# Side-chain swaps in an antibody against a bacterial ACB domain

Target, a bacterial ACB domain-containing protein: MSDTKKKFEAAAAAVLKAKKDPGSDMKLKLYAHYKQGTEGDVQGDKPGFTDFVNRAKYEAWAKLKGMSADDAQNAYIKLVDRITRE

Starting antibody Fv: VH: EVQLVQSGAEVKKPGASVKVSCKASGYTLTEWLIHWVRQAPGQGLEWIGGISPKNGETKYRQKFQGRVTMTADTSTSTVYMELSSLRSEDTAVYYCARDELYYRRGGVYFVTDVWGQGTLVTVSS VL: DVQVTQSPSSLSASVGDRVTITCRSSQSLKPAEDIILLSWYLHKPGKAPQLLIYEGSNLQSGVPDRFSGSGSGTDFTLTISSLQPEDFATYYCMQSISSSYTFGQGTKVEIK

Predicted structure:
Amino acid sequence: MSDTKKKFEAAAAAVLKAKKDPGSDMKLKLYAHYKQGTEGDVQGDKPGFTDFVNRAKYEAWAKLKGMSADDAQNAYIKLVDRITRE
Amino acid sequence: EVQLVQSGAEVKKPGASVKVSCKASGYTLTEWLIHWVRQAPGQGLEWIGGISPKNGETKYRQKFQGRVTMTADTSTSTVYMELSSLRSEDTAVYYCARDELYYRRGGVYFVTDVWGQGTLVTVSS
Amino acid sequence: DVQVTQSPSSLSASVGDRVTITCRSSQSLKPAEDIILLSWYLHKPGKAPQLLIYEGSNLQSGVPDRFSGSGSGTDFTLTISSLQPEDFATYYCMQSISSSYTFGQGTKVEIK
């Protein structure tokens, strides 16, 4: 229970120290799993063109709809582990 | 190593059109928005509009609506801005600039981080 | 459109001075908890604009740490803690919350 959340919070701190840019797809995956793991399913309507930041965020998060917080946190931890091994 | 390289300076007469190119390297053009911004002599920076190369969607500042057309050619990693019915006040340096996705503390942000070198367009009688 | 206004429009300073430039928006540039749609650029004639600060306070990679950004909502500040010869330039804030991006009118930093 709190062991997963503890590892998740440690991973969130660790990823900020990564030396290599993981690329846009990975950044959106990190964001989406973080939001799914902390806030659950995406809410609201898909943003329009000129709200480009929220549109990219919405689309990535929406792919994870239905994923449990625990599963999202575990996936996040694995993604960060991959990024920081370099 | 991301670069935006623009076409060379242009001299045009009033009423003509100009088409400026912006070639991207070091990243995949089709992912992110390309903006166009200009600076006339003695003036500040002025946003003209932007294009999403992935789907060709465009947004233009109202004052340029009807005179500007932005297009993308993903096969050559190049974006174009065409400005028609040129007037002397269109004399300016024209820049392209890209958005990039930055990640920090569970959040992502679009940042306009890389700019082309600029293209001087001079409109004179 | 959302308007951003810089202050001052110009200033004179000496190498080593602390310089402060402000940017005020006609409406909040913080649409959500983790989004601040304000950035700062340095621009010299004949050169491309250079990103200094993104999202209000985040220093761009490769920018010296004498540059810092602060503020939230409608009021933002760019600070240069100890002005260097290469810092004499025009500085712009830019908002990206509205459907049309807008820049402040610029602040020219000149040698005294």
């Amino acid at each position: 229970m709190s062991d997963t959340k503890k590892k998740f919070e440690a991973a969130a701190a660790a990823v900020l120290k990564a030396k290599k840019d993981p690329g846009s797809d990975m950044k959106l995956k990190l964001y989406a799993h973080y939001k799914q793991g902390t806030e659950g399913d995406v809410q609201g309507d898909k943003p329009g063109f000129t709200d480009f930041v929220n549109r990219a965020k919405y689309e990535a998060w929406a792919k994870l709809k239905g994923m449990s917080a625990d599963d999202a946190q575990n996936a996040y931890i694995k993604l960060v582990d991959r990024i920081t091994r370099e | 190593e991301v670069q935006l390289v623009q076409s060379g300076a242009e001299v045009k007469k009033p009423g003509a059109s100009v088409k400026v190119s912006c070639k991207a390297s070091g990243y995949t053009l089709t992912e992110w928005l390309i903006h166009w911004v200009r600076q006339a002599p003695g003036q500040g920076l002025e946003w003209i509009g932007g294009i999403s190369p992935k789907n060709g969607e465009t947004k233009y500042r109202q004052k340029f609506q009807g005179r500007v057309t932005m297009t993308a050619d993903t096969s050559t990693s190049t974006v174009y801005m065409e400005l028609s019915s040129l007037r002397s006040e269109d004399t300016a340096v024209y820049y392209c600039a890209r958005d990039e996705l930055y990640y920090r503390r569970g959040g992502v942000y679009f940042v306009t981080d890389v700019w082309g070198q600029g293209t001087l367009v001079t409109v004179s009688s | 459109d959302v308007q951003v206004t810089q202050s001052p429009s110009s200033l004179s300073a000496s190498v080593g001075d602390r310089v402060t430039i402000t940017c005020r928006s006609s409406q909040s540039l913080k649409p959500a908890e983790d989004i601040i749609l304000l950035s700062w650029y340095l621009h010299k004639p004949g050169k491309a604009p250079q990103l200094l600060i993104y999202e209000g306070s985040n220093l761009q990679s490769g920018v010296p740490d004498r540059f810092s950004g602060s503020g939230s909502g409608t009021d933002f500040t760019l600070t240069i803690s100890s002005l260097q010869p290469e810092d004499f330039a025009t500085y712009y804030c830019m908002q990206s919350i509205s459907s049309s991006y807008t820049f402040g009118q610029g602040t020219k930093v000149e040698i005294k």

Binder residues are marked HC (heavy chain) or LC (light chain), and unmarked residues are the target's. Numbering is sequential along each chain. Structures and binding changes alike were predicted by computer, not measured in the lab.

The site was mostly helical. The third HC binding loop, CDR-H3, lay against nonpolar Val15, Leu28 and Leu30, along with Tyr31, Lys27 and Lys57. The binder also reached Phe49, Phe52 and Val53. The starting design was the first baseline, meaning the best design so far.

## CDR-H3 and the helical face

Trial 1 swapped HC Val108 to Asp. The valine had rested against Lys27, Tyr31 and Lys57, with a backbone hydrogen bond to Lys57. The modelled complex seemed about as tightly bound, so the baseline stayed. In a different pose, the aspartate hydrogen-bonded to Tyr31 and formed salt bridges with Lys35 and Lys57, perhaps just offsetting the lost packing.

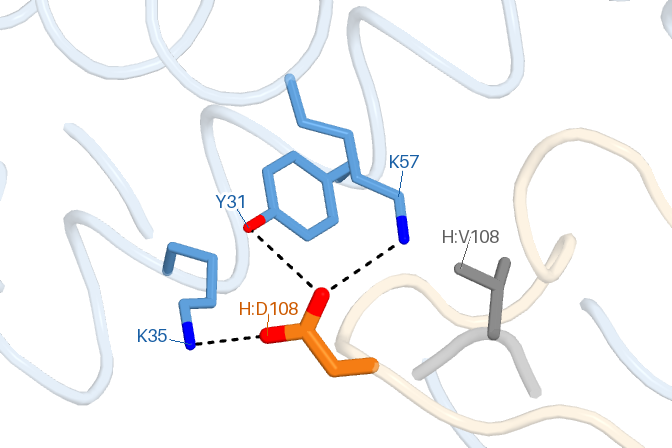
HC Val108 (gray, overlaid on the new pose) to Asp (orange), with target Tyr31, Lys35 and Lys57 in blue. Throughout, dashed lines are the polar contacts of just the one model drawn; the description keeps to bonds found in a majority of the models.

Trial 2 paired HC Glu100 to Asp with HC Tyr103 to Phe. The glutamate had bonded to Ser24 and Lys27. The tyrosine had nestled among Val15, Lys27, Leu30 and Tyr31, hydrogen-bonding to Tyr76. The pair sharply lowered predicted affinity and left no reliable pose to inspect.

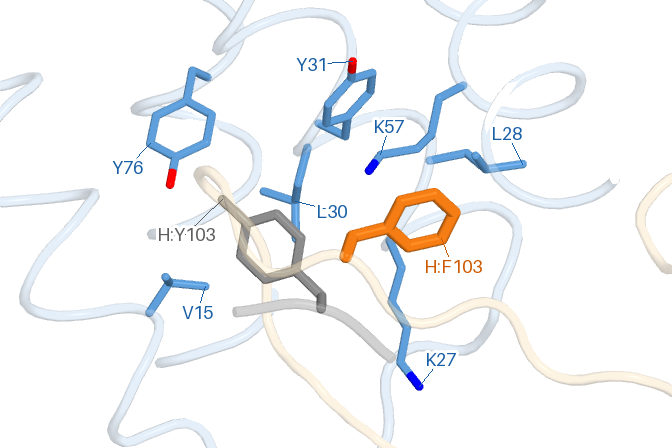
HC Tyr103 to Phe, with Val15, Lys27, Tyr31 and Tyr76.

Trial 3 made HC Tyr103 to Phe alone, removing the hydroxyl that reached Tyr76. Predicted binding was far down against the baseline, and the pose was uncertain. Since the ring remained, the hydroxyl probably helped anchor the loop.

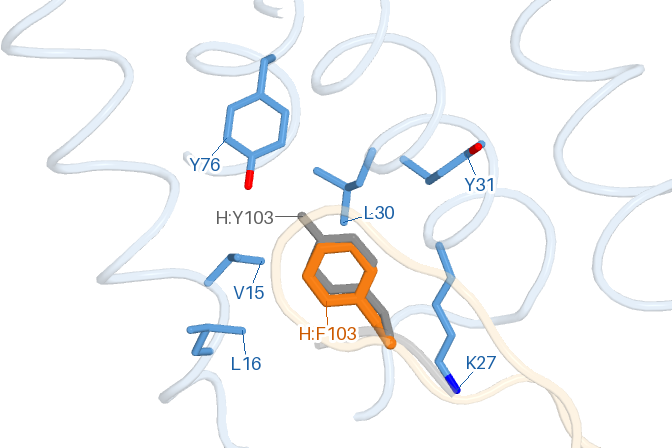
HC Tyr103 to Phe, with Val15, Leu30, Tyr31 and Tyr76.

Trial 4 swapped HC Gly106, which grazed Tyr31 and Tyr34, to Tyr. The variant ranked far below the baseline for predicted binding and could not be placed reliably. The loop may have needed glycine's small size or backbone freedom.

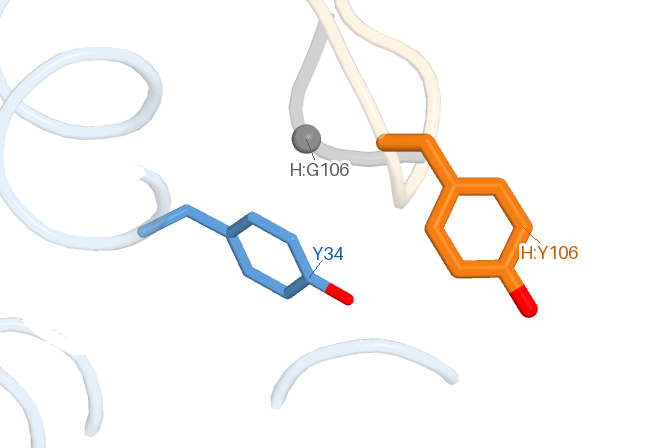
HC Gly106 to Tyr, with Tyr34.

Trial 5 combined HC Leu101 to Tyr with HC Tyr103 to Lys, replacing Tyr76's partner. The leucine had touched Ser24 and Leu28, with a backbone hydrogen bond to Lys27. The predicted outcome was a loss. The pose was unresolved, and neither swap could be blamed alone.

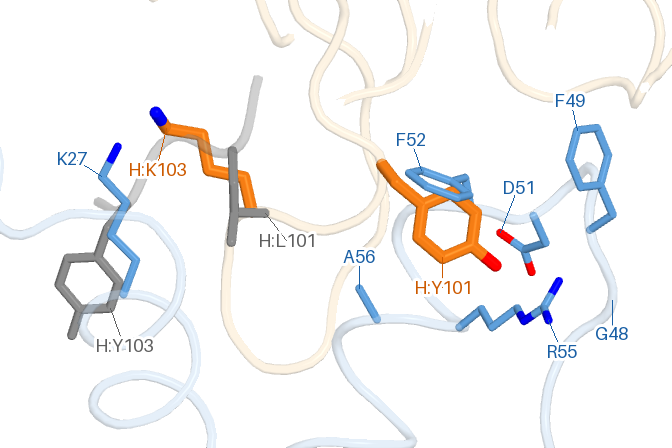
HC Leu101 to Tyr and HC Tyr103 to Lys, overlaid on the baseline pose, with Lys27, Phe49 and Phe52.

## Around Ser24, Phe49 and Phe52

Trial 6 swapped HC Trp32 to Tyr, HC Glu57 to Arg and HC Arg104 to Tyr. The tryptophan had hydrogen-bonded to Ser24 and leaned on Leu28 and Phe52, the glutamate had met Phe49, and the arginine had brushed Leu16. Predicted binding worsened greatly, with no dependable structure to explain why.

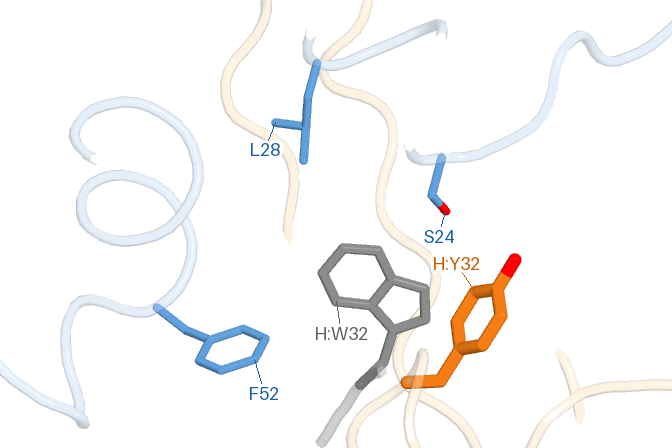
HC Trp32 to Tyr, overlaid on the baseline pose, with Ser24, Leu28 and Phe52.

Trial 7 swapped HC Trp32 to Phe, HC Glu100 to Arg and LC Glu33 to Tyr. Both HC residues had hydrogen-bonded to Ser24, while the LC residue had no stable contact. The modelled complex seemed much more loosely bound, its geometry uncertain. Turning Lys27's salt-bridge partner positive may have contributed.

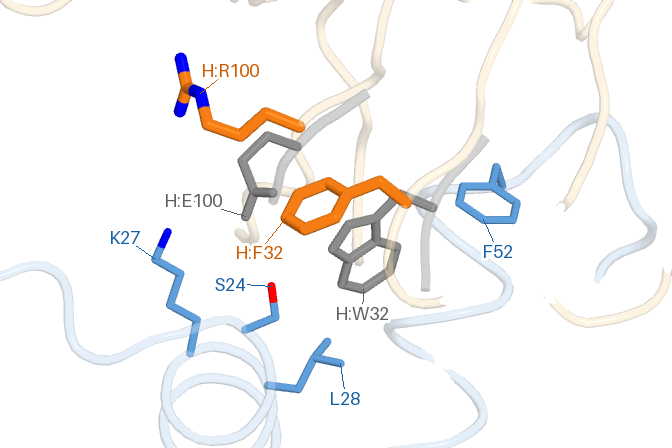
HC Trp32 to Phe and HC Glu100 to Arg, overlaid on the baseline pose, with Ser24, Lys27 and Phe52.

Trial 8 swapped HC Lys59, which skimmed Phe49 and Thr50, to Arg, and HC Tyr103, Tyr76's partner, to His. Together they greatly lowered expected affinity, and no trustworthy pose emerged. Histidine may have been too short to reach Tyr76, though it was not tested alone.

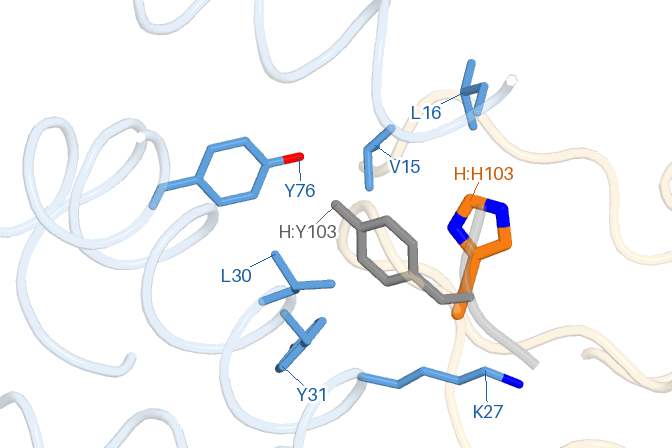
HC Tyr103 to His, with Val15, Tyr31 and Tyr76.

Trial 9 swapped HC Gly50 to Leu, HC Tyr109 to Ile and LC Asp34 to Gln. Only the aspartate had held a steady contact, a salt bridge to Lys57. Computed binding fell far below the baseline, without a clear pose. Either the lost charge or altered packing within the antibody could have been responsible.

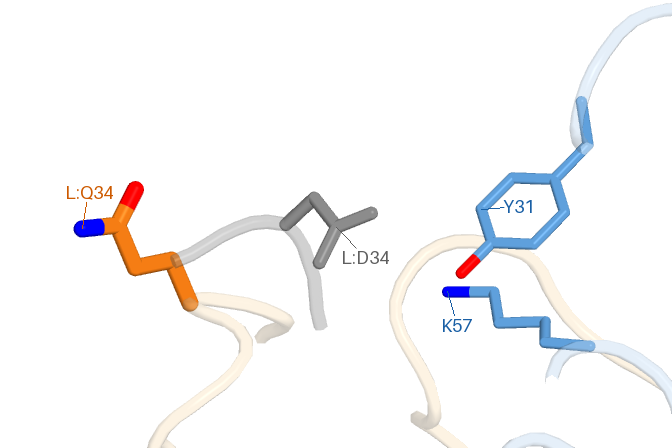
LC Asp34 to Gln, overlaid on the baseline pose, with Tyr31 and Lys57.

Trial 10 swapped HC Phe110, which lay against Phe52 and Val53, to Leu. The variant ranked higher for predicted binding and became the baseline. Leucine kept only Val53, and HC Glu100 lost its salt bridge to Lys27. These contacts did not explain the gain, although a smaller side chain may have fitted more easily.

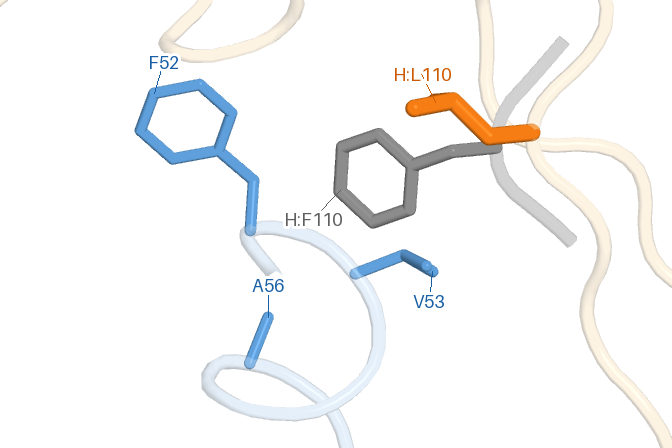
HC Phe110 to Leu, with Phe52, Val53 and Ala56.

## From Leu16 across to Phe52

Trial 11 swapped HC Trp32 to Leu, HC Arg105 to Pro and LC Ala32 to Pro. In the baseline, the tryptophan touched Ser24, Phe52 and Ala56, the arginine touched Leu16, and the alanine had no lasting contact. The predicted outcome was a large gain, and all three were carried forward.

HC Pro105 fitted against Ala12, Leu16 and Tyr34, whereas HC Leu32 only grazed Ser24 and LC Pro32 found no steady partner. HC Glu100 regained its bridge to Lys27, and LC Glu33 met Tyr31 with a hydrogen bond. A compact, rigid proline plausibly suited the largely nonpolar patch around Leu16, but no swap was isolated.

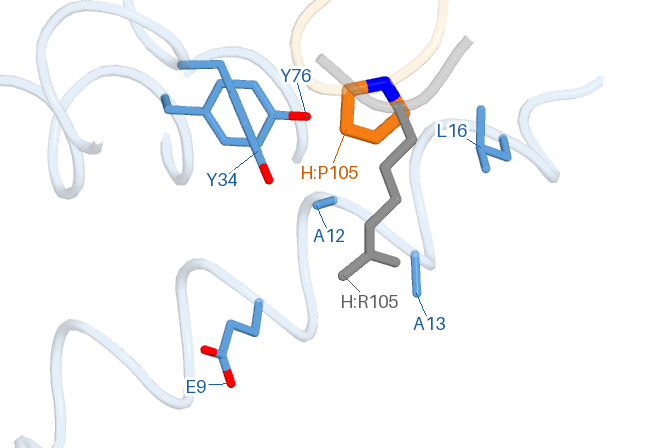
HC Arg105 to Pro, with Ala12, Leu16 and Tyr34.

Trial 12 swapped HC Pro105, on that patch, to Trp, and HC Val108, against Lys27, Tyr31 and Lys57, to Gln. Predicted binding worsened severely, and the binder's placement was uncertain. Larger side chains may have crowded these snug positions.

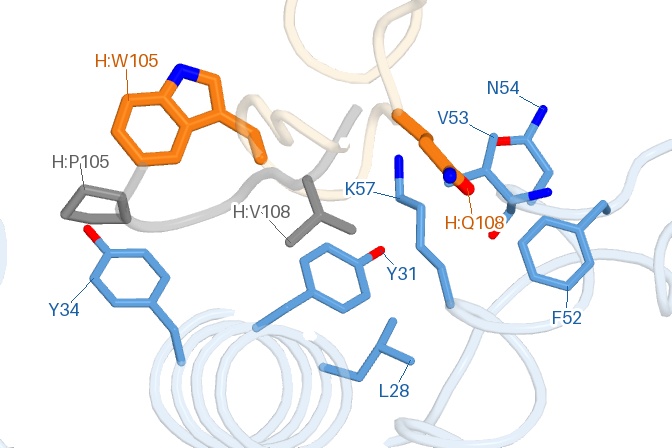
HC Pro105 to Trp and HC Val108 to Gln, overlaid on the baseline pose, with Tyr31, Tyr34 and Lys57.

Trial 13 swapped HC Glu57 to Lys, HC Leu101 to Tyr and HC Tyr103 to Glu. The old residues' partners included Phe49, Leu28 and Tyr76, respectively. The modelled complex seemed far more loosely bound and had no reliable pose. Putting a charge in the tyrosine's largely nonpolar pocket was one possible cause.

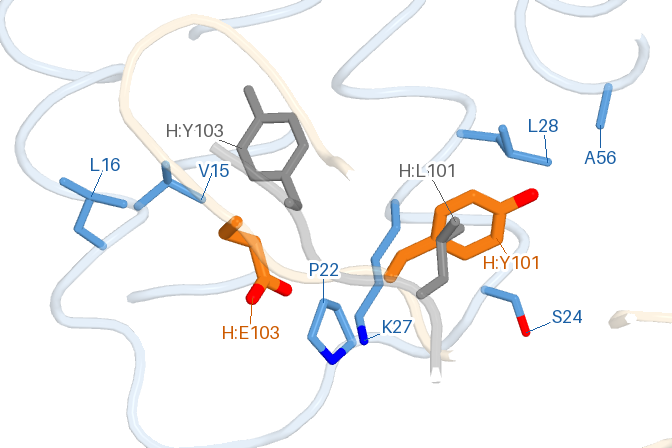
HC Leu101 to Tyr and HC Tyr103 to Glu, with Val15, Ser24, Lys27 and Leu28.

Trial 14 swapped HC Leu32 back to Trp and HC Ser52 to Val. The old residues had made only glancing contact with Ser24 and Phe52, respectively. The pair raised predicted affinity and joined the baseline. The tryptophan hydrogen-bonded to Ser24 and covered Val53 and Ala56, the valine pressed against Phe52, and HC Pro105 reached Val15. Fuller nonpolar packing probably helped, though the credit could not be divided.

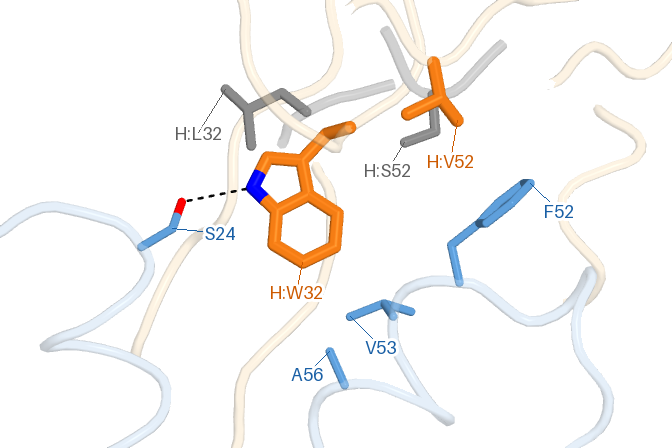
HC Leu32 to Trp and HC Ser52 to Val, with Ser24, Phe52, Val53 and Ala56.

## Beside Tyr34 and Thr50

Trial 15 swapped HC Gly106, then lightly touching Tyr31, Tyr34 and Lys35, to Ala. Predicted binding was down against the baseline. Alanine settled against Tyr34, but HC Pro105 lost Val15, and LC Glu33 lost its Tyr31 packing and a salt bridge to Lys35. Even a methyl group apparently disturbed nearby contacts.

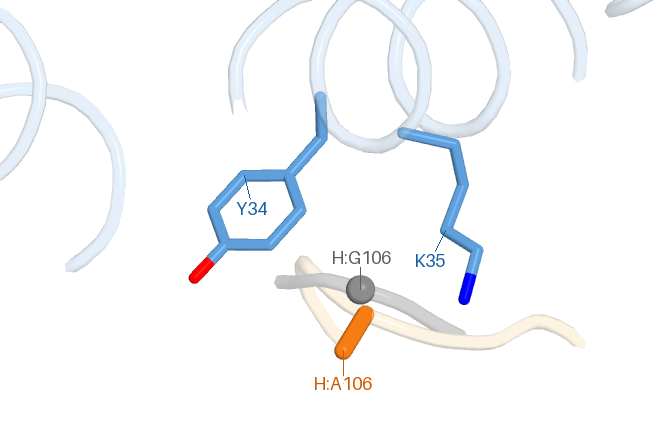
HC Gly106 to Ala, with Tyr34 and Lys35.

Trial 16 swapped HC Tyr109, which brushed Val53, to Ile, and LC Ser99, which skimmed Thr50 and Phe52, to Val. The variant ranked far lower for predicted binding. The isoleucine made no stable contact, and the valine only grazed Thr50. HC Trp32 lost Val53, HC Pro105 lost Val15, and HC Val108 lost its backbone bond to Lys57. One or both old residues may have supported the loops' shape.

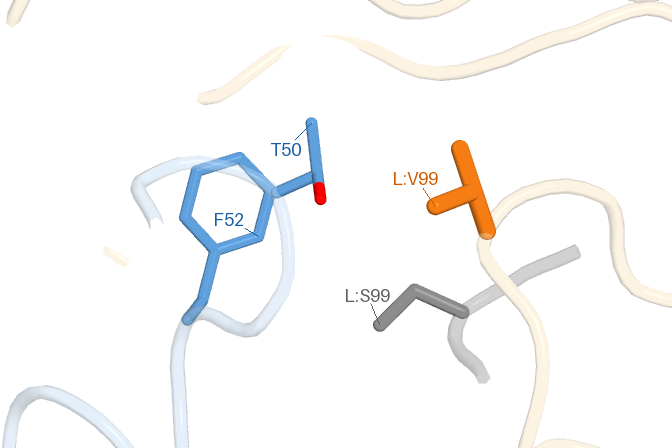
LC Ser99 to Val, with Thr50 and Phe52.

Trial 17 swapped HC Gly106, beside Tyr31, Tyr34 and Lys35, to Trp. The computed outcome was a large loss. The big ring scarcely engaged those residues, while HC Trp32, HC Pro105 and HC Val108 lost their packing against Val53, Val15 and Lys27, respectively. As with alanine and tyrosine, adding a side chain probably distorted the loop.

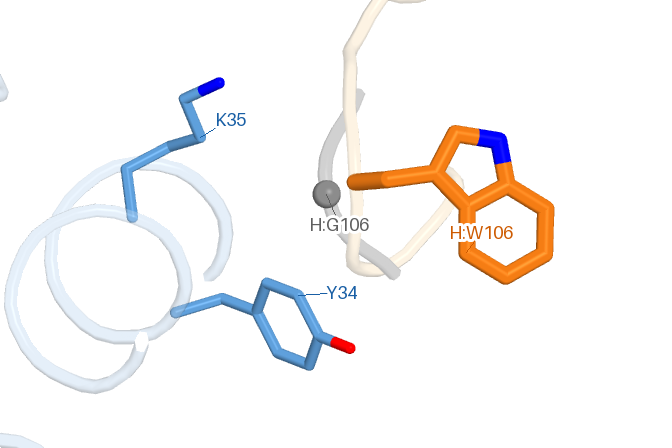
HC Gly106 to Trp, with Tyr34 and Lys35.

## The whole interface

The best design came from trial 14 and ranked far above the start for predicted binding. It carried HC Ser52 to Val, HC Arg105 to Pro, HC Phe110 to Leu and LC Ala32 to Pro.

Its sequence: VH: EVQLVQSGAEVKKPGASVKVSCKASGYTLTEWLIHWVRQAPGQGLEWIGGIVPKNGETKYRQKFQGRVTMTADTSTSTVYMELSSLRSEDTAVYYCARDELYYRPGGVYLVTDVWGQGTLVTVSS VL: DVQVTQSPSSLSASVGDRVTITCRSSQSLKPPEDIILLSWYLHKPGKAPQLLIYEGSNLQSGVPDRFSGSGSGTDFTLTISSLQPEDFATYYCMQSISSSYTFGQGTKVEIK

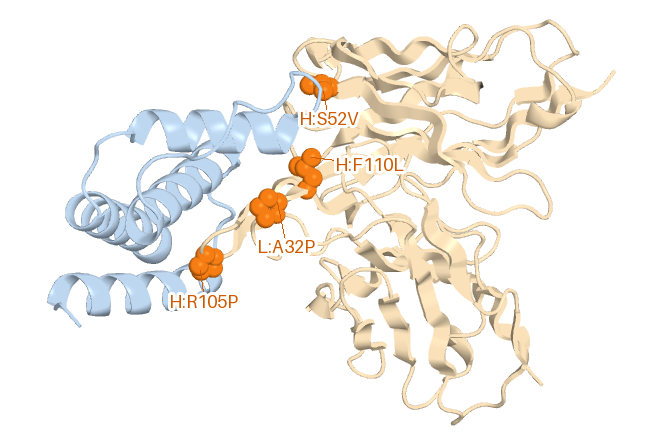
The final complex, with the target pale blue, the binder pale orange and side chains that differ from the start as orange spheres.

The predictions favored a closely fitted, largely nonpolar CDR-H3. The clearest preferences, from single swaps, were tyrosine with its hydroxyl at HC 103, glycine at HC 106, and leucine over phenylalanine at HC 110. HC Leu101, HC Pro105 and HC Val108 completed that surface, although aspartate was tolerated at HC 108 in the starting design.

Less directly, they favored HC Trp32 across Ser24, Val53 and Ala56, a small nonpolar HC Val52 against Phe52, and acidic HC Glu100 and LC Glu33 facing the target's lysines. They argued against replacing HC Tyr103 or HC Gly106, against enlarging HC 105 and HC 108 together, and against assuming that a residue with little target contact is free to change.